Mutating a minibinder against the killer suppression protein

The target is the bacterial killer suppression protein: MDIIFKRKKDRDLVNNDSKLKQKYKGNQRRHKLIRARLDELADAENLMTLRYLPQSNCHELKGNRKGQLAVNLDKGFRIIFEPANIPIPEKKDGGLDWEGVTVVRILDLSEDYHE

The starting binder is: SETRAERIARKRGFALRAISSYENGLLPEVTPELLRAGERVLELMGPHMTGEERARAQAVLASVRAKLEAMRQ

Backbone model:
Amino acid sequence: MDIIFKRKKDRDLVNNDSKLKQKYKGNQRRHKLIRARLDELADAENLMTLRYLPQSNCHELKGNRKGQLAVNLDKGFRIIFEPANIPIPEKKDGGLDWEGVTVVRILDLSEDYHE
Amino acid sequence: SETRAERIARKRGFALRAISSYENGLLPEVTPELLRAGERVLELMGPHMTGEERARAQAVLASVRAKLEAMRQ
């Protein structure tokens, strides 16, 4: 899928592996998982194909983050993102059409969310 | 910059990891959308797989189809 970033800092960080490693130097697993999850998002044809990799635990968020999704990192941390297709793909019943999602916007690279 | 061949190799690698995850019983509930997504991946990446890898992918899709049929009964 195509990946865009809400924050220029996050795009710049991800595009510079030295900076990514430096930001998470106290947790070598964290930066490796961030890279792996972003590579999986990039490699998937659409959001539905990511379901074949359940270790990422890609799922829709609820409540105040409705319309957003998460993939797992370590220690309960997550990457938070949203569909960025225009318009956002919807099923006839009004739910998100995962097969139609081919563009995602990264909102947060490493957030501690327990929803 | 990444070449076309390098991109294809990464996407093939994704497909092979997806096959392995299913074979290890890691997939949650199956849906018609999941089946179509898997069929599309095999259509795109099948030409870049070995005969054995394609047979594994076909077996995964056959298993997903069988689970969907059982859920409709």
């Amino acid at each position: 899928m195509d990946i865009i970033f809400k924050r220029k800092k996050d795009r710049d960080l991800v595009n510079n592996d030295s900076k990514l490693k430096q930001k998470y130097k106290g947790n070598q697993r964290r930066h490796k998982l961030i890279r792996a999850r972003l590579d999986e998002l990039a490699d998937a044809e659409n959001l539905m194909t990511l379901r074949y990799l359940p270790q990422s635990n890609c799922h829709e968020l609820k409540g105040n983050r409705k319309g957003q999704l998460a993939v797992n990192l370590d220690k309960g941390f997550r990457i938070i993102f949203e569909p960025a297709n225009i318009p956002i793909p919807e099923k006839k019943d009004g739910g998100l059409d995962w097969e139609g999602v081919t563009v995602v916007r990264i909102l947060d690279l490493s957030e501690d969310y327990h929803e | 910059s990444e070449t076309r061949a390098e991109r294809i190799a990464r996407k093939r690698g994704f497909a092979l990891r997806a096959i392995s995850s299913y074979e290890n019983g890691l997939l949650p509930e199956v849906t018609p959308e999941l089946l179509r997504a898997g069929e599309r991946v095999l259509e795109l990446m099948g030409p870049h797989m070995t005969g054995e890898e394609r047979a594994r992918a076909q077996a995964v899709l056959a298993s997903v189809r069988a689970k969907l049929e059982a859920m409709r009964q």

All structures and binding changes here are computed predictions, not laboratory measurements.

Q: Binder N24 in helix 1 and S63 in helix 3 make no steady contact with the target. How does N24Q/S63D affect binding strength?

A: Predicted binding strength increases, and this mutant becomes the running best. Neither new residue makes steady contact either. Binder R10 gains contact with target D39 and binder S21 with target P54, while other contacts disappear, including binder K11's salt bridge to target E45. The benefit may be indirect, and neither mutation can be credited alone.

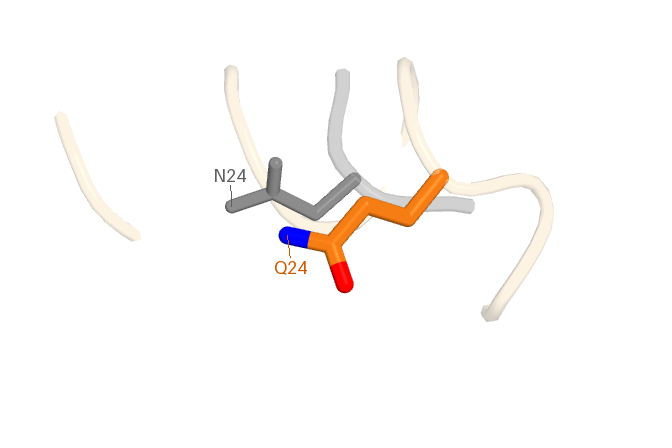
N24Q, with the old side chain gray and the new one orange; target residues, blue in other close-ups, are too distant to draw. In every panel, a dashed line is a polar contact in that particular model; the text counts only contacts that most of the models share.

Q: Binder L34 in helix 2 rests against target R51 and Y52 and makes a backbone hydrogen bond to the latter. Should I prioritize L34Y?

A: No, predicted binding falls sharply, and the binder cannot be placed reliably. Tyrosine's bulky ring and polar hydroxyl probably fit poorly where leucine sits.

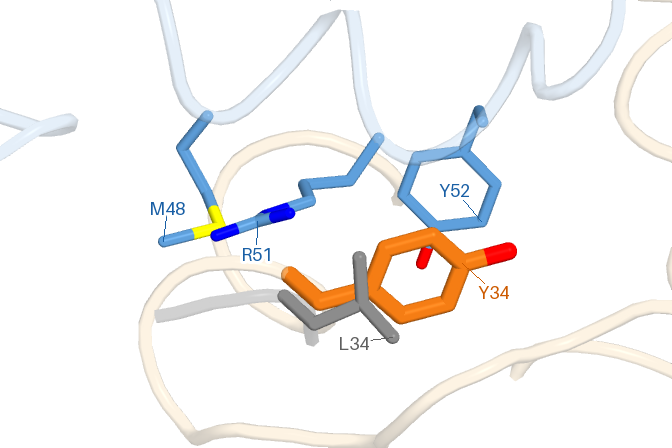
L34Y overlaid on the earlier pose, with target M48, R51 and Y52.

Q: Binder G38 in helix 2 grazes target Y52. Is G38V a tighter or a looser binder than the running best?

A: Much looser in the prediction, with no dependable bound structure. Glycine has no side chain, so it may leave room for the target's ring that a branched valine takes away.

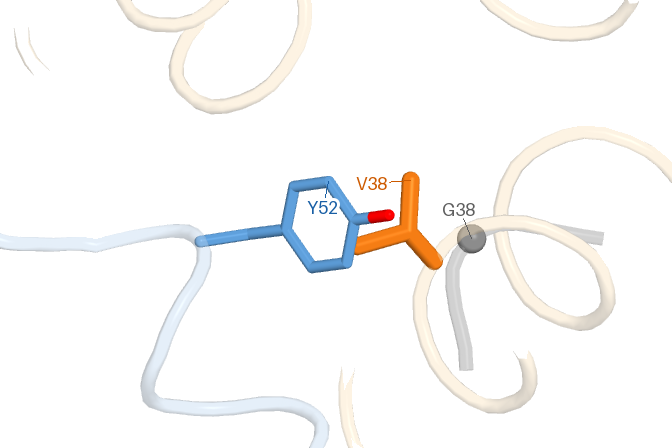
G38V overlaid on the earlier pose, with target Y52.

Q: Binder loop residue E29 has no steady target partner, while binder G38 lies at the edge of target Y52. What does E29D/G38V do to binding?

A: Computed binding weakens greatly, and no convincing complex forms. G38V does this alone, so it is the likely cause, and shortening the loop's acidic side chain offers no rescue.

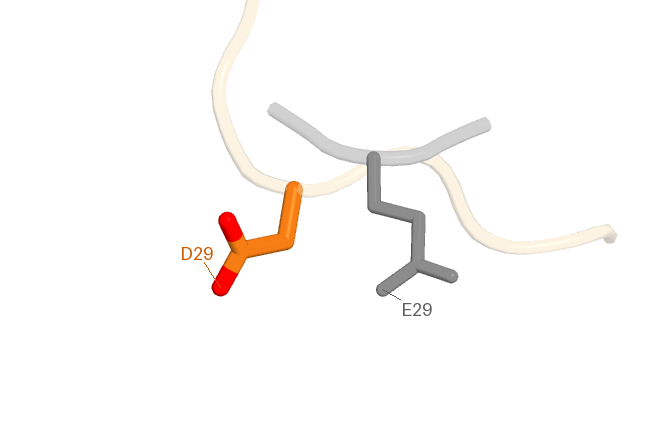
E29D overlaid on the earlier pose, with no target residue near enough to draw.

Q: In binder helix 2, R36 forms a salt bridge with target E99, and R40 touches and pairs with target E45. Is R36D/R40P worth prioritizing?

A: No, expected binding drops steeply, leaving the binder's position uncertain. Aspartate would face a like charge, while proline removes a positive charge and tends to break helices. Either could be responsible.

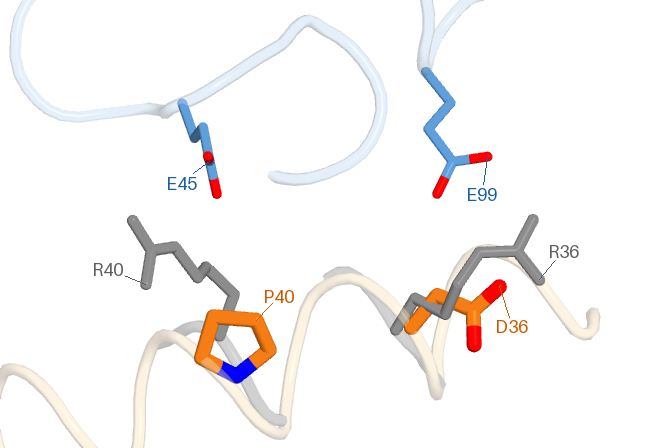
R36D/R40P overlaid on the earlier pose, with target E45 and E99.

Q: Binder A18 in helix 1 contacts target Y52, and binder L26 in the loop contacts target P54. Does A18I/L26V bind more tightly or more loosely?

A: Neither; predicted affinity roughly matches the running best, which stays. Binder I18 reaches target L53 as well as Y52. Binder V26 still meets target P54, but binder L27 no longer does. The gain and loss may cancel, so a new hydrophobic contact need not improve a design.

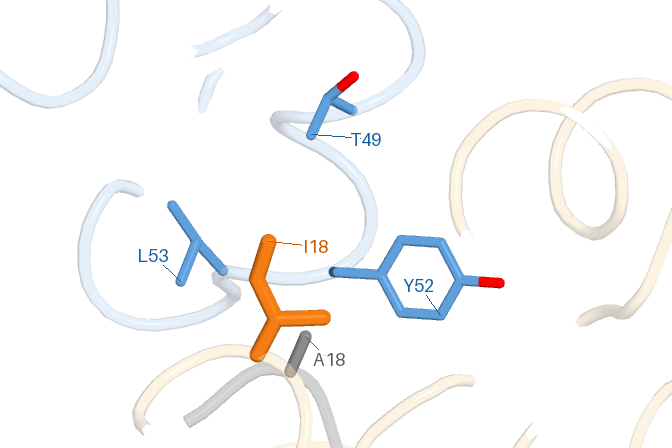
A18I with target T49, Y52 and L53.

Q: In binder helix 1, R10 forms salt bridges with target D39 and D43, and S21 touches target P54. What is the impact of R10F/S21Y?

A: Modelled binding strength decreases greatly, with no trustworthy placement. Phenylalanine cannot pair with the aspartates, and tyrosine may crowd the proline, but these effects are not separated.

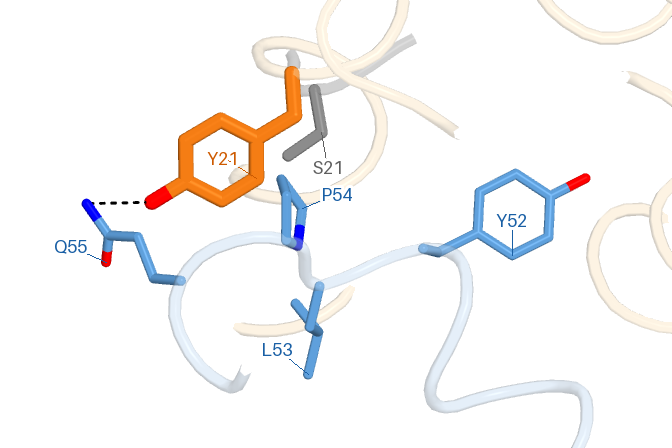
S21Y with target Y52, L53, P54 and Q55.

Q: Binder L34 lies against target R51 and Y52. Should L34A be a priority when choosing binders to make?

A: No, predicted binding falls a long way, and the complex is uncertain. Alanine favors helices and can still make backbone hydrogen bonds, so the loss probably reflects the missing hydrophobic bulk of leucine.

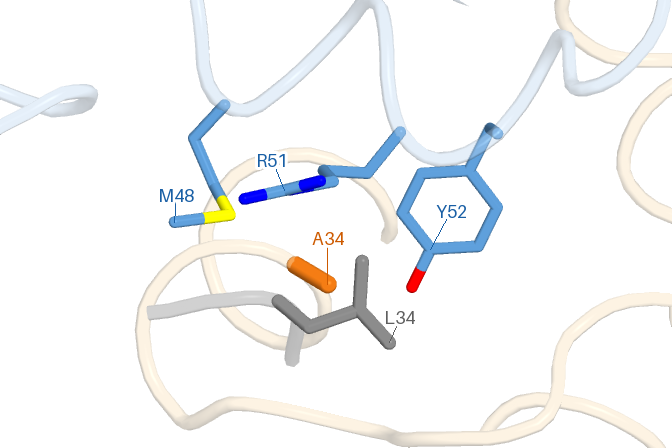
L34A overlaid on the earlier pose, with target M48, R51 and Y52.

Q: Binder R40 makes a salt bridge from helix 2 to target E45. Relative to the running best, is R40E tighter or looser?

A: It is predicted to be far looser. Binder E40 hydrogen bonds to target N46 instead. Among other shifts, binder K11 regains its bridge to target E45, while binder S21 leaves target P54. Reversing the charge probably turns attraction into repulsion, which the new contacts do not offset.

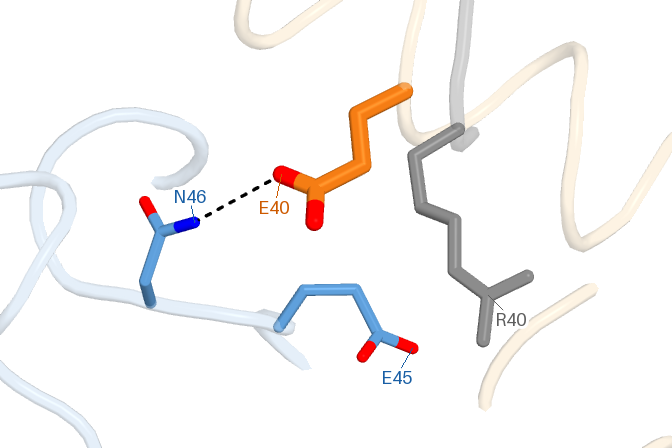
R40E with target E45 and N46.

Q: Binder S21 in helix 1 sits against target P54. How does S21A affect binding strength?

A: Computed binding is essentially unaffected, and the mutation is not carried forward. Alanine keeps the same contact, suggesting that serine's hydroxyl adds little beside the nonpolar proline ring.

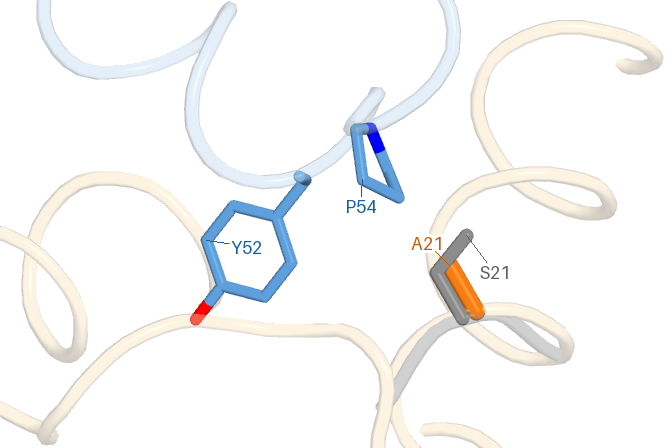
S21A with target Y52 and P54.

Q: Binder K11 in helix 1 only brushes target D43, while binder L34 presses against target R51 and Y52. Should I prioritize K11H/L34F?

A: No, expected binding is much weaker, with no reliable docking. Phenylalanine may share tyrosine's apparent shape problem at binder position 34, though histidine also gives up most of a positive charge near an acid.

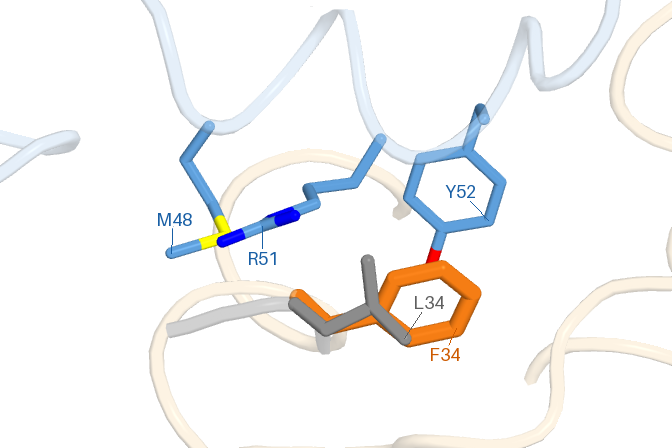
L34F overlaid on the earlier pose, with target M48, R51 and Y52.

Q: Binder L34 contacts target R51 and Y52, and binder R40 pairs with target E45. Does L34Y/R40E tighten or loosen binding?

A: Predicted binding loosens greatly, and no clear bound arrangement emerges. Each mutation is damaging alone, and there is no sign that one compensates for the other.

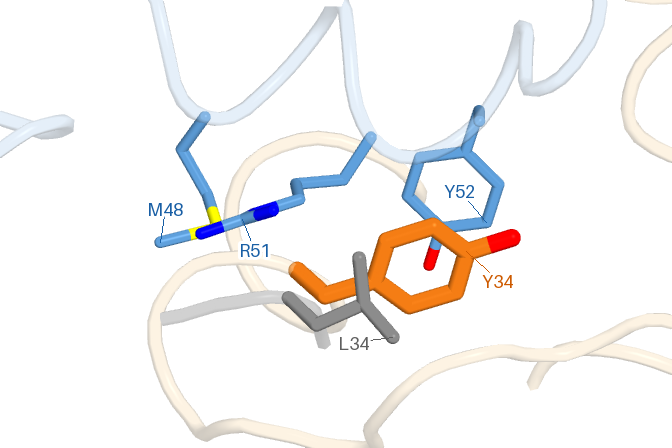
L34Y from the double mutant overlaid on the earlier pose, with target M48, R51 and Y52.

Q: Binder V41 in helix 2 lightly touches target T49. What does V41L do to binding strength?

A: Predicted binding strength increases, and V41L joins N24Q/S63D in the running best. Leucine still only grazes target T49, but binder R10 now rests against target D43 and binder F14 against target L50. The leucine's own contact does not explain the gain. It suits helices better than valine and may help seat the neighboring helix.

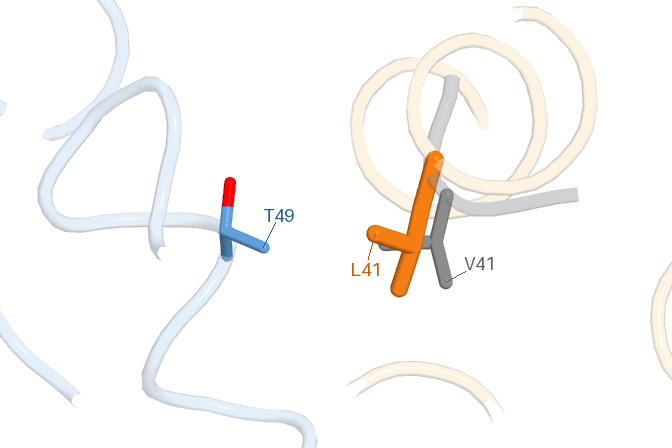
V41L with target T49.

Q: In binder helix 2, A37 contacts target M48, and R40 now only skims target E45. Does A37G/R40K deserve priority?

A: No, modelled binding falls heavily, without a credible complex. Glycine removes a methyl group from the interface and can loosen the helix, while lysine keeps the charge but alters its reach. Either change could contribute.

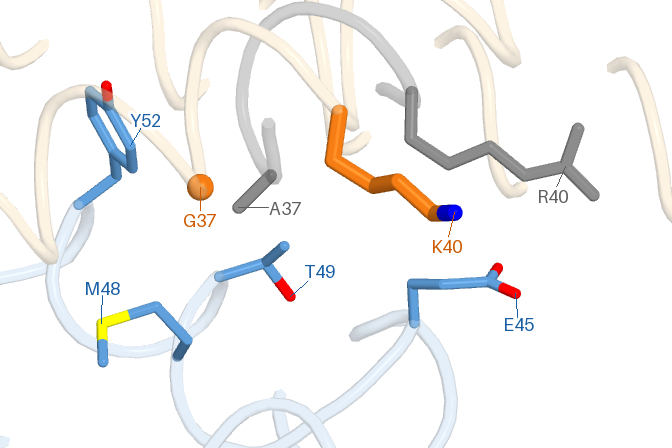
A37G/R40K with target E45, M48, T49 and Y52.

Q: Binder loop residue L27 lies against target Y52 and P54, and binder R40 just reaches target E45. Is L27E/R40D tighter or looser than the running best?

A: Far looser by prediction, and the binder sits differently. Binder E27 forms a salt bridge with target R37 and touches target Q55, while binder D40 meets target Y52. Acids probably suit neither the hydrophobic patch nor the acidic edge of the original site, and a new salt bridge elsewhere is no proof of improvement.

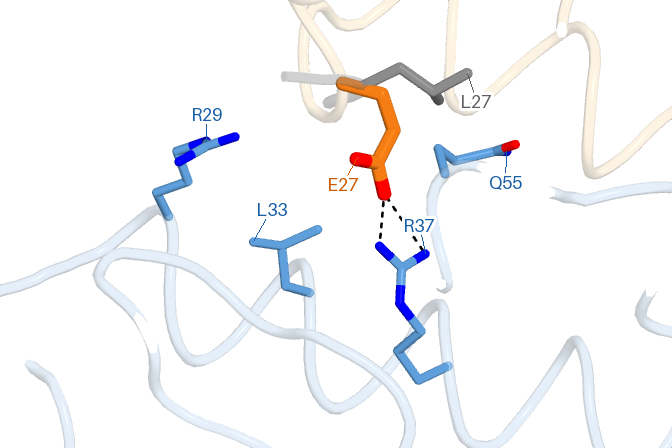
L27E with target R29, L33, R37 and Q55, with the earlier binder overlaid on the mutant's pose.

Q: Binder F14 in helix 1 nestles among target E40, D43, A44, T49, L50 and L53, and binder R36 pairs with target E99. What is the impact of F14Y/R36E?

A: Computed binding strength drops sharply, and the binder has no dependable placement. The added hydroxyl may be hard to bury in this snug pocket, and glutamate would face another acid. Neither mutation is tested alone.

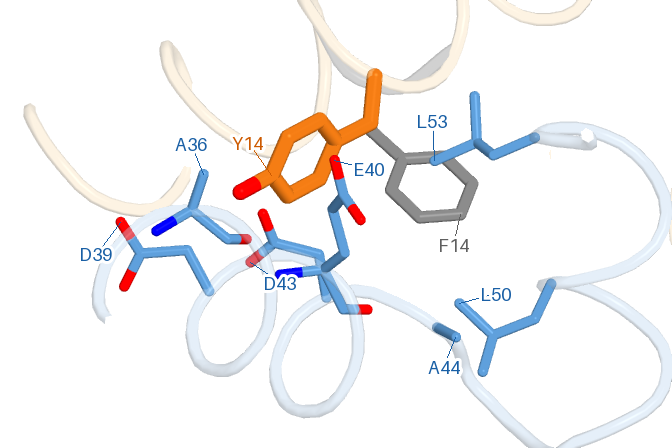
F14Y overlaid on the earlier pose, with target residues including E40, D43, A44, L50 and L53.

Q: Binder R40 and L41 in helix 2 make glancing contacts with target E45 and T49, respectively. Should I prioritize R40Y/L41S?

A: No, predicted binding is far weaker, and the bound structure is uncertain. Tyrosine removes a positive charge near an acid, and small, polar serine may undo the support leucine gives the helices. Residues with little direct contact can apparently still matter.

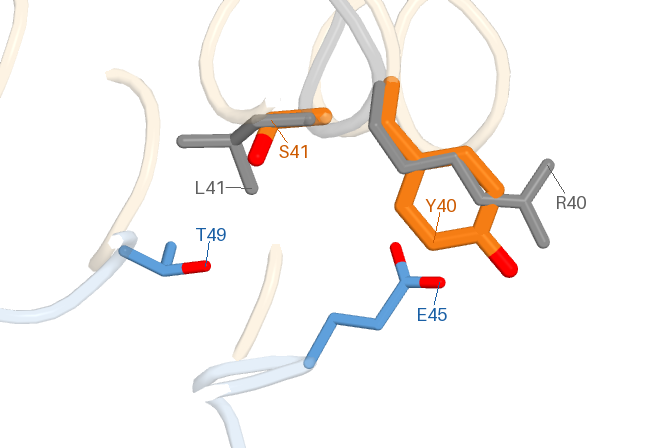
R40Y/L41S overlaid on the earlier pose, with target E45 and T49.

The best design overall is N24Q/S63D/V41L, predicted to bind far better than the start: SETRAERIARKRGFALRAISSYEQGLLPEVTPELLRAGERLLELMGPHMTGEERARAQAVLADVRAKLEAMRQ

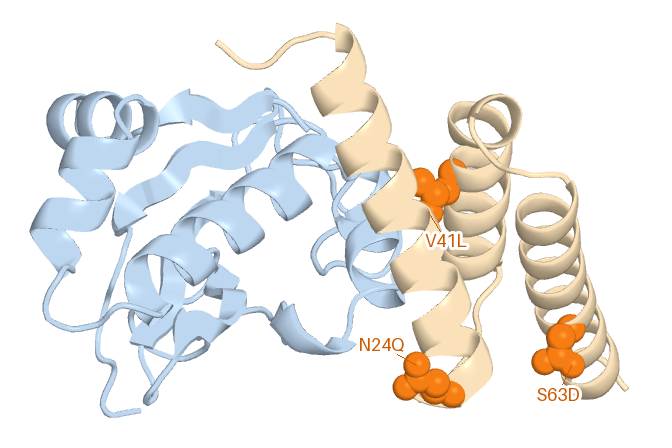
The final complex, with the target pale blue, the binder pale orange and the side chains of N24Q/S63D/V41L as orange spheres.

The predictions favor a closely fitted hydrophobic center. Binder F14 fills the pocket around target A44, L50 and L53, while binder A18, L27 and L34 gather around target Y52 and binder A37 meets target M48. Single mutations support leucine at binder position 34, over both a larger and a smaller residue, along with glycine at 38 and leucine at 41. Binder position 21 accepts serine or alanine, and A18I/L26V is tolerated.

Around that center, the predictions favor positive charges facing the target's acids. Binder R10, R17 and R36 pair with target D43, E40 and E99, respectively, and binder R40 lies near target E45. They argue most directly against an acid at binder position 40, tyrosine or alanine at 34, and valine at 38. Combined mutations also suggest avoiding acids at binder positions 27 and 36, a hydroxyl on F14, and new prolines or glycines in helix 2.